# Editing a minibinder against a DUF5071 domain-containing protein

The surface covered by this 77-residue minibinder mixes exposed aromatic rings with acidic, basic and polar side chains, spread over helices and loops. It belongs to a DUF5071 domain-containing protein from Pseudomonadota, and the sequence shown may be a single domain of it. All structures and outcomes here were computed, and none was measured.

Target: MISDLRQLIPSDKHDVRSAEALATLGYPTIEPVLPQLLEWVQDGNWPVAQALSPLLASVGADLAPHARTVLNGADDTWKYFLIQAVVTKSPALALVLMPELKRLASHATPGETAEGIDKMADELIMSMVGRSNS

Starting design: SSNERTLRDLLEDLGQYLAALRGEGLDPEIAYHSARYNIKKIEERLARGDSENAEILREILDKERDIVRELRERYMQ

A model of the two together, with the target as the first chain:
Amino acid sequence: MISDLRQLIPSDKHDVRSAEALATLGYPTIEPVLPQLLEWVQDGNWPVAQALSPLLASVGADLAPHARTVLNGADDTWKYFLIQAVVTKSPALALVLMPELKRLASHATPGETAEGIDKMADELIMSMVGRSNS
Amino acid sequence: SSNERTLRDLLEDLGQYLAALRGEGLDPEIAYHSARYNIKKIEERLARGDSENAEILREILDKERDIVRELRERYMQ
């Protein structure tokens, strides 16, 4: 099983077929390779990133430990694409990541600000509060 | 590494960023952040003392820096 899953980790930015195969298996079956799949979201322009984003969003709150590692890390463009493509599409995940989103909105580093992550996080938080109030 | 972009990949991406400046294809916001990621990866390769393709990588880097500036000015205000 795990060796079969490793063969389905995309091999290049155009390997949408592997991403589709993983989507067919679904969560929780794909759990062992989630960290590797998140690496393919580092550039949201890649066809494989676009194919994997709905699958990663479908994991929901269980993605949080892996997403947290990215959000607390040093790769700011990866943070941008993770939030833009995955977290915004997963309300349960966004709620669990609220502490990280608040940190990004209020205490962003210069690199995070350069990617506009503070504005994006603030907008996401406000959209969640707005939904609660309306 | 296994995810490292080939020269062909980088040239393909550059073409997509140029199209995004013209309002074609790729969303300009996505192009902006994607290009910034590519710039960082090219800078890392050049800093390692790589490579067979250093001259071409520097040319791509210069063009992408200009594209990022123009994307920011036209679409990211």

In the starting model, the binder's first helix lay against the target loops carrying Lys13, His14 and Asn45. Its second helix ran past the target's Asp43, Tyr80, Phe81 and Glu115 to Asp75 and Thr77, while its N-terminal loop reached the target's Trp40 and Trp46. Edits refer to binder positions, and each variant was built from, and compared with, the best design so far, initially the starting design.

## D13Q

With D13Q, the modelled interaction got much weaker. Binder Asp13, in the first helix, had formed a salt bridge with the target's Lys13 while sitting near the like-charged target Asp43. Glutamine removed the charge behind both effects, and the variant could not be placed reliably on the target. The attraction may have been worth more than the repulsion cost, although the longer side chain could also have fitted poorly.

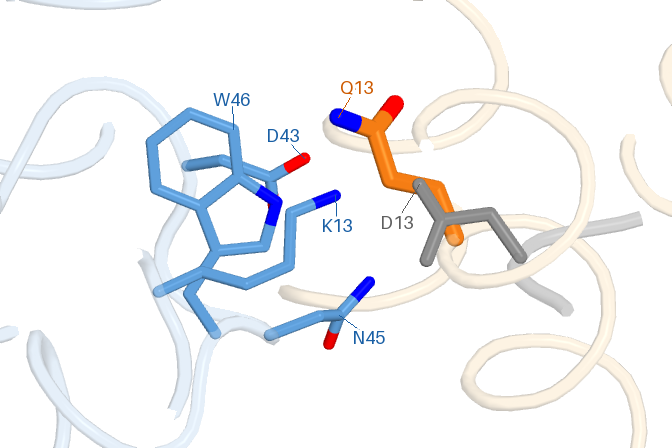
D13Q is shown with target Lys13, Asp43, Asn45 and Trp46, with the old side chain in gray, the new one in orange and target residues in blue. The close-ups each come from a single predicted structure, whose polar contacts are dashed; only those that persist from model to model count as bonds in the text.

## T6S

The T6S variant was expected to be a far weaker binder. Binder Thr6, in the N-terminal loop, had no persistent contact with the target, yet removing its methyl group left the binding position uncertain. The contacts offered no explanation.

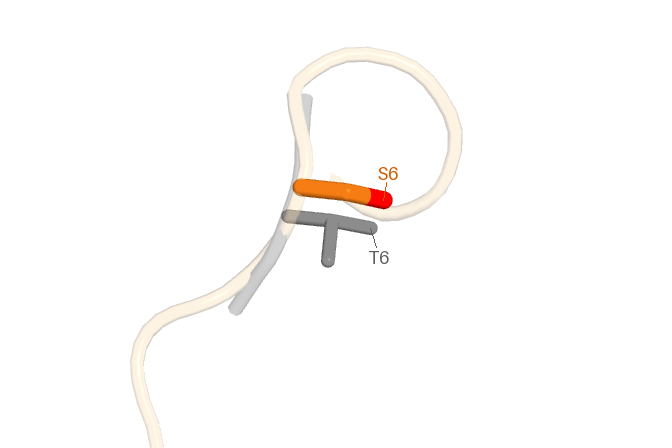
T6S is shown alone, with no target residue near enough to draw.

## D9E

D9E sharply weakened the modelled interaction. Binder Asp9, in the first helix, had rested against the target's Lys13, whereas the glutamate variant yielded no dependable complex. Both side chains are acidic, so the result suggested that length mattered here: an extra methylene can carry a carboxylate past its best position.

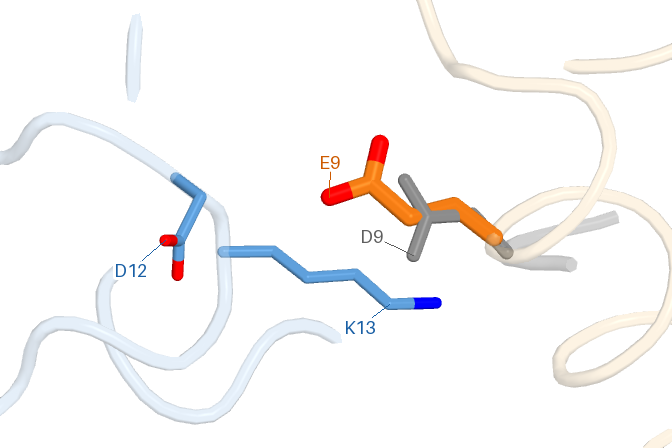
D9E is shown beside target Asp12 and Lys13.

## S2V, D13E and M76L

Combining S2V, D13E and M76L gave what was expected to be a much weaker binder. Binder Ser2 and Met76, both in loops, had made no regular target contacts, while binder Asp13 had paired with the target's Lys13. Glutamate preserved the charge but lengthened its reach, and the model found no convincing arrangement. That edit was a plausible cause, but the variant did not separate it from the others.

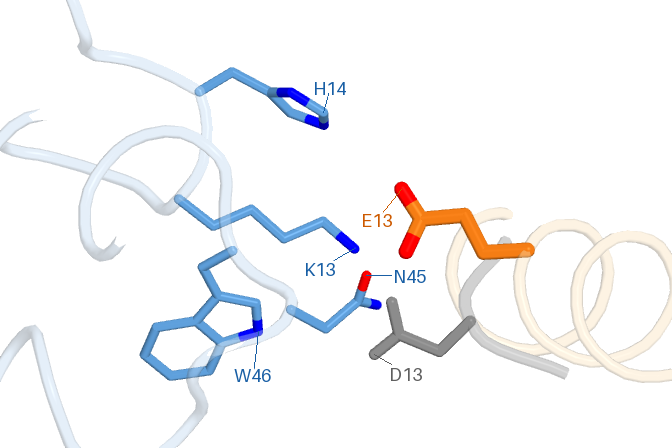
D13E is shown with target Lys13, His14, Asn45 and Trp46, with the variant overlaid on the earlier design's pose.

## Q16I, Y17F and S34P

The modelled interaction became far weaker with Q16I, Y17F and S34P, and no trustworthy pose emerged. Binder Gln16 had hydrogen-bonded to the target's Asn45, and binder Ser34 to the target's Asp43. Neither replacement side chain can make such a bond, and proline may also have distorted the second helix. Binder Tyr17, which had only grazed those target residues, lost its hydroxyl. Any of these changes could have contributed.

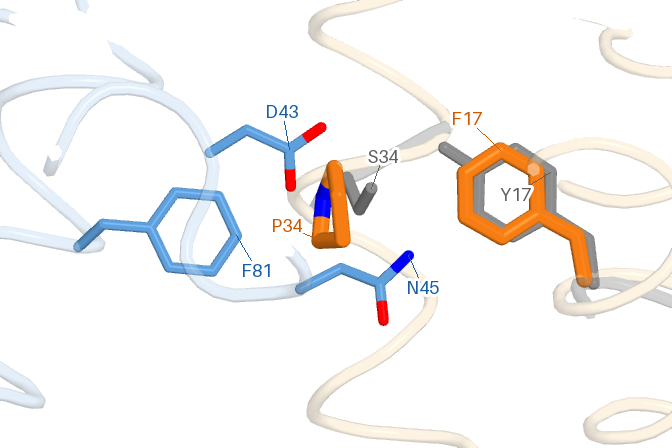
S34P and Y17F are shown with target Asp43, Asn45 and Phe81, superimposed on the earlier design's pose.

## Y17L, R36E and N38R

A variant carrying Y17L, R36E and N38R was expected to bind much more weakly. Binder Arg36, in the second helix, had lain against the target's Glu115 and formed a salt bridge with it, so glutamate would set acid against acid. Binder Tyr17 and Asn38 had made only glancing contact around the target's Asp43. The docking became unreliable, perhaps through the charge reversal, though the edits were not tested apart.

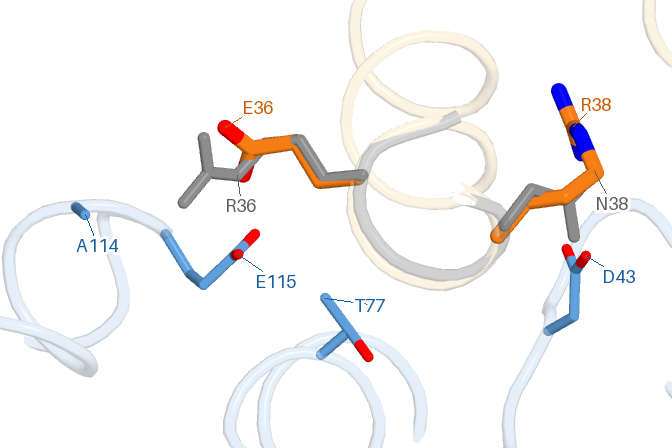
R36E and N38R are shown with target Asp43, Thr77, Ala114 and Glu115, laid over the earlier design's pose.

## Q16T

Q16T left the modelled interaction essentially unchanged. The shorter threonine scarcely reached the target's Asn45, giving up the hydrogen bond made by binder Gln16. Binder Asp13 bonded to Asn45 instead, and binder Ile30 shifted its packing from that residue to the target's Gly44. This rearrangement may have offset the loss. The edit was not kept.

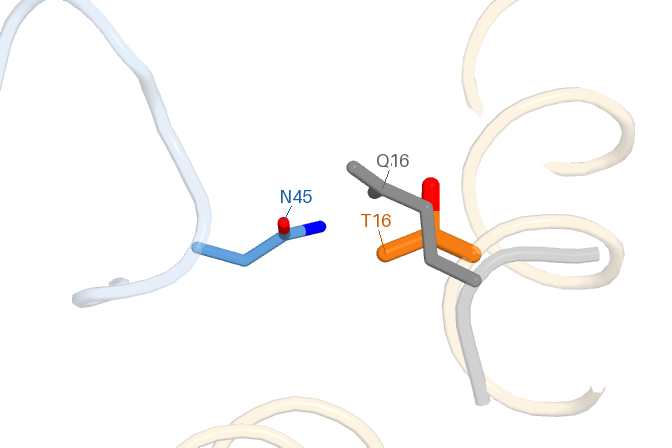
Q16T is shown next to target Asn45.

## Y17H

Y17H produced a design expected to be a much weaker binder. Binder Tyr17 had only brushed the target's Asp43 and Asn45, but with the smaller, more polar histidine there was no reliable pose. Such light contacts did not account for so large an effect. The tyrosine may have helped support the binder's own helices.

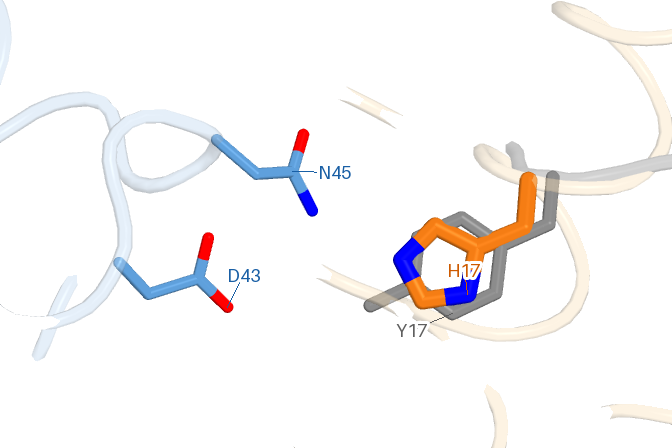
Y17H is shown near target Asp43 and Asn45.

## E12Q, E29N and R36P

Together, E12Q, E29N and R36P made the modelled interaction much weaker. Binder Glu12 had formed a salt bridge with the target's Lys13 and a hydrogen bond to its His14. Binder Glu29 had leaned on and hydrogen-bonded to target Tyr80, and binder Arg36 had paired with target Glu115. The edits removed these charges and put proline into a helix. The complex could no longer be modelled with confidence, and no single edit could be blamed.

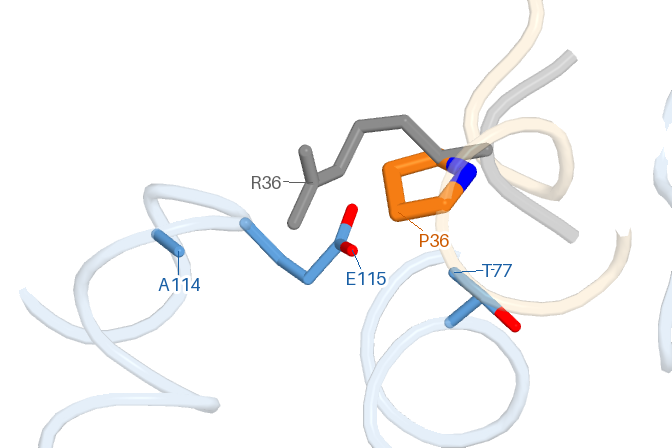
R36P is shown with target Thr77, Ala114 and Glu115, overlaid on the earlier design's pose.

## S2V, K40R and A54P

With S2V, K40R and A54P, the modelled interaction got stronger. Unlike the serine it replaced, binder Val2 nestled against the target's Glu39, Trp40 and Trp46, and its backbone hydrogen-bonded to Glu39. A branched nonpolar side chain is a natural partner for tryptophan rings. Binder Arg40 retained the lysine's salt bridge to target Asp75 and hydrogen bond to target Thr77. Binder position 54, in the third helix, had no lasting target contact before or after.

The valine's new packing was an appealing explanation, but the gain belonged to the combination. All three edits were carried forward in the new best design so far.

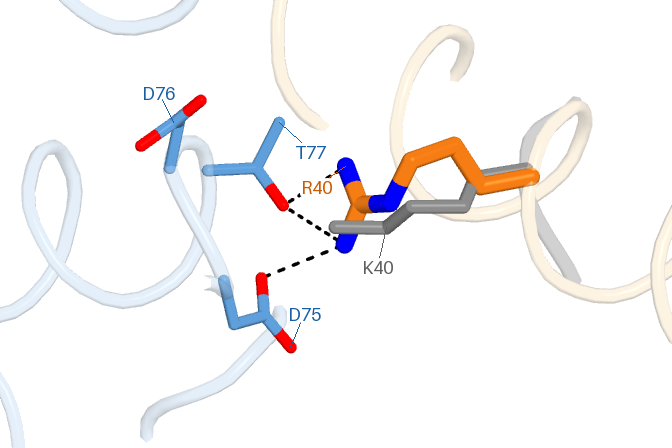
K40R is shown with target Asp75, Asp76 and Thr77.

## L26I

The L26I variant was expected to be a stronger binder. In the loop between the binder's first two helices, leucine and isoleucine both lay against the target's Asn45, so the contacts did not explain the gain. Isoleucine branches closer to the backbone and may have steadied the loop. The edit joined the best design so far.

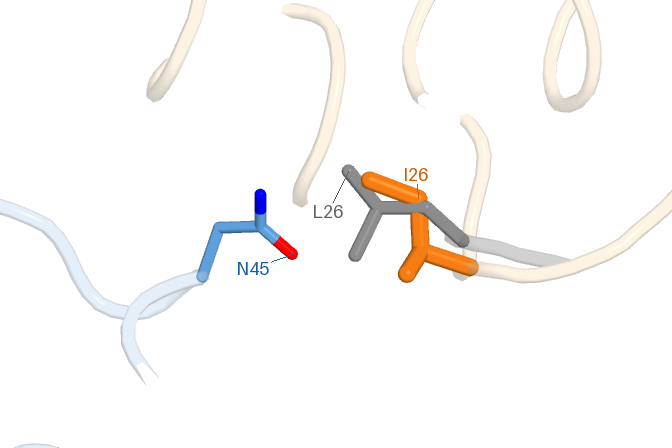
L26I is shown beside target Asn45.

## L18R

After L18R, the modelled interaction was far weaker. Neither leucine nor arginine at this position in the binder's first helix touched the target consistently, so any effect was probably indirect. Replacing a hydrophobic side chain with a charged one may have disturbed packing within the binder.

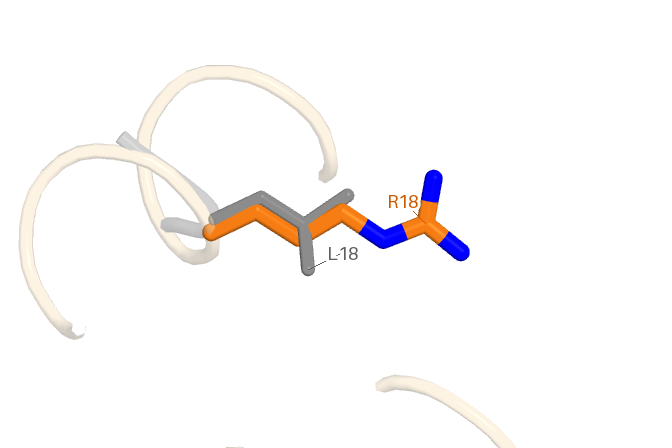
L18R is shown with no target residue close enough to draw.

## N3H

N3H was expected to bind about as well as the best design so far. In that design, binder Asn3 had hydrogen-bonded to the backbone of the target's Ser11. Histidine instead bonded to target Glu39 and lay against target Trp40, while neighbouring binder Val2 lost its packing on target Glu39 and Trp46. Gains and losses appeared to cancel, and the edit was dropped.

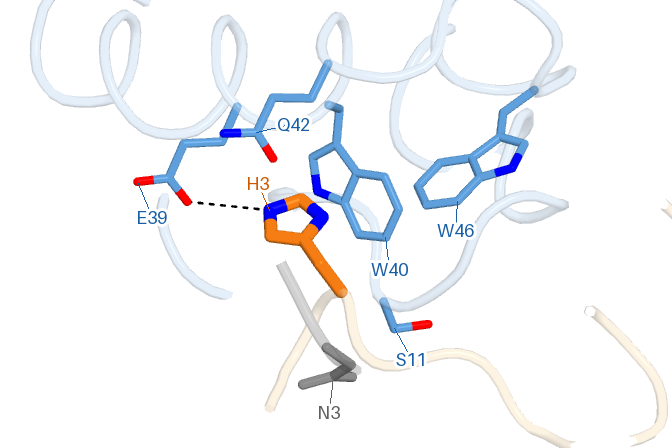
N3H is shown with target Ser11, Glu39, Trp40, Gln42 and Trp46.

## N3P

N3P strengthened the modelled interaction. Binder Pro3 gave up the asparagine's hydrogen bond to the target's Ser11 backbone and settled against target Trp40. Histidine had reached that ring too, so touching it was evidently not enough. Proline did so while leaving binder Val2's packing intact, and it may also have stiffened the loop. This variant became the best design so far.

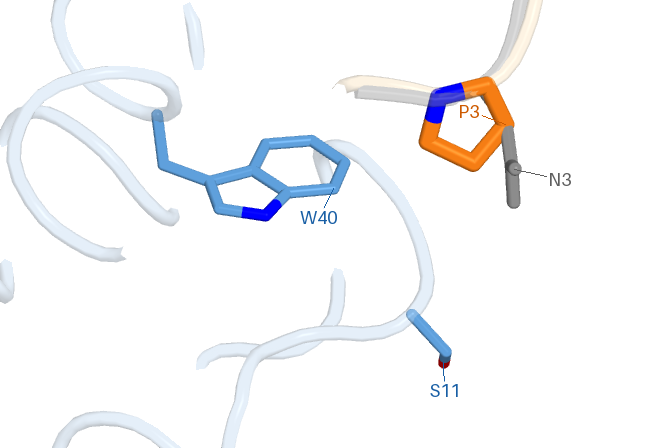
N3P is shown with target Ser11 and Trp40.

## E12D, Y32T and R40K

The variant with E12D, Y32T and R40K was expected to be a weaker binder. Binder Asp12 kept the glutamate's charge but lost its salt bridge to target Lys13 and hydrogen bond to target His14, presumably for lack of reach. Binder Thr32 lost the tyrosine's faint contact with target Ala114, while binder Lys40 held target Asp75 and Thr77 as arginine had.

Elsewhere, binder Asp9 lost a backbone hydrogen bond to target Lys13, and binder Asp13 moved away from target Asp43. Binder Ile26 regained its packing on target Asn45, a contact that came and went between models. The shortened acid was the likeliest cause of the decline, but it was not isolated.

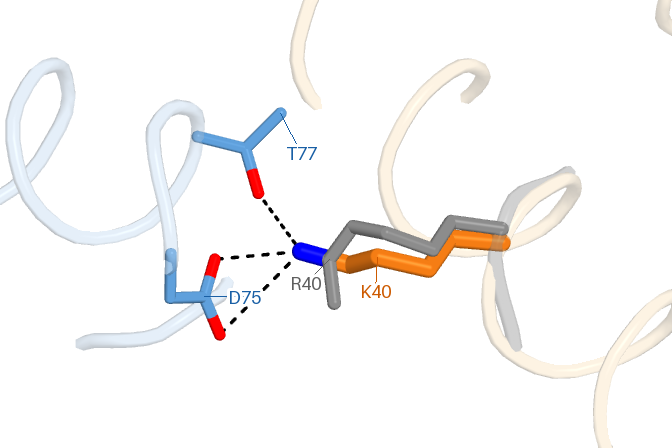
R40K is shown with target Asp75 and Thr77.

## H33R

The modelled interaction got much weaker with H33R. Binder His33, in the second helix, had fitted against the target's Tyr80, Phe81 and Glu115 and hydrogen-bonded to Glu115. Arginine touched the same residues, formed a salt bridge with Glu115 and bonded to its backbone, but binder Tyr37 lost its packing on target Thr77. The contacts only partly explained so large a drop. A compact ring may suit this aromatic patch better than a long, flexible side chain, even one with a complementary charge.

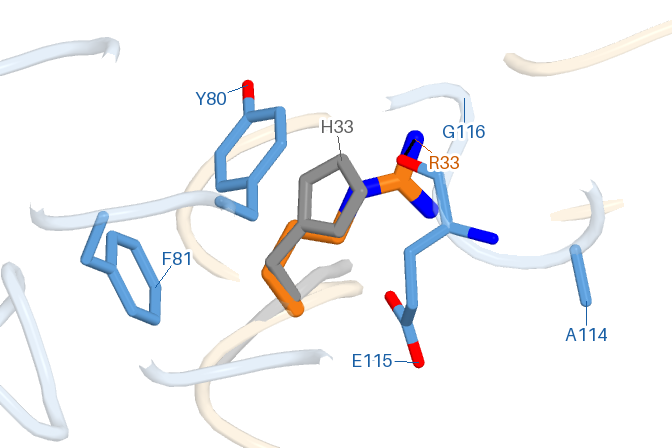
H33R is shown with target Tyr80, Phe81, Ala114, Glu115 and Gly116.

## R40Y

R40Y was expected to make a far weaker binder. Binder Tyr40 rested on the target's Thr77 but lost arginine's hydrogen bond to it and the salt bridge to target Asp75. Lysine and arginine had both supplied those interactions, which suggested that this end of the second helix needed a positively charged hydrogen-bond donor.

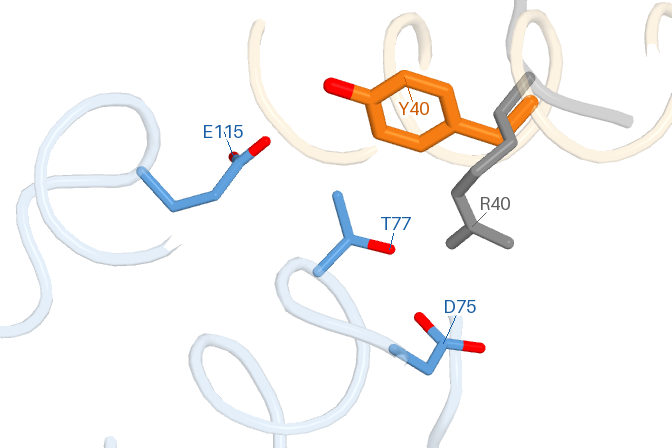
R40Y is shown with target Asp75, Thr77 and Glu115.

## What the target wants from a binder

The best design overall carried S2V, N3P, L26I, K40R and A54P. Its interface was modelled with confidence, and it was expected to be a far stronger binder than the starting design.

Final design: SVPERTLRDLLEDLGQYLAALRGEGIDPEIAYHSARYNIRKIEERLARGDSENPEILREILDKERDIVRELRERYMQ

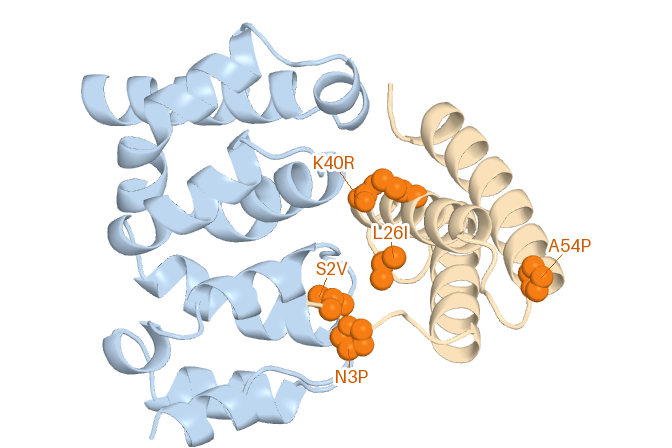
The final complex is shown with the target in pale blue, the binder in pale orange and the side chains that differ from the start as orange spheres.

At the binder's N-terminus, the predictions favored compact nonpolar residues, with Val2 against the target's Trp40 and Trp46 and Pro3 against Trp40. Along the first helix, they favored acids of the right length around the target's Lys13: aspartate at binder positions 9 and 13 and, less certainly, glutamate at 12. Binder position 16 accepted glutamine or threonine, and isoleucine was preferred to leucine at 26.

On the second helix, they favored binder His33 against the target's Tyr80 and Phe81, and a basic residue at binder position 40 facing target Asp75. Binder Glu29, Ser34 and Arg36 supplied polar partners for target Tyr80, Asp43 and Glu115 respectively, though none was edited alone. Binder Ile30 and Tyr37, never edited, packed against target Phe81 and Trp46, among other residues.

The predictions argued against neutralizing binder Asp13, lengthening Asp9, or placing arginine at 33 or tyrosine at 40. Proline in the second helix was suspect, though it appeared only alongside other edits. They also favored keeping binder Thr6, Tyr17 and Leu18, where single edits greatly weakened predicted binding despite little or no contact with the target.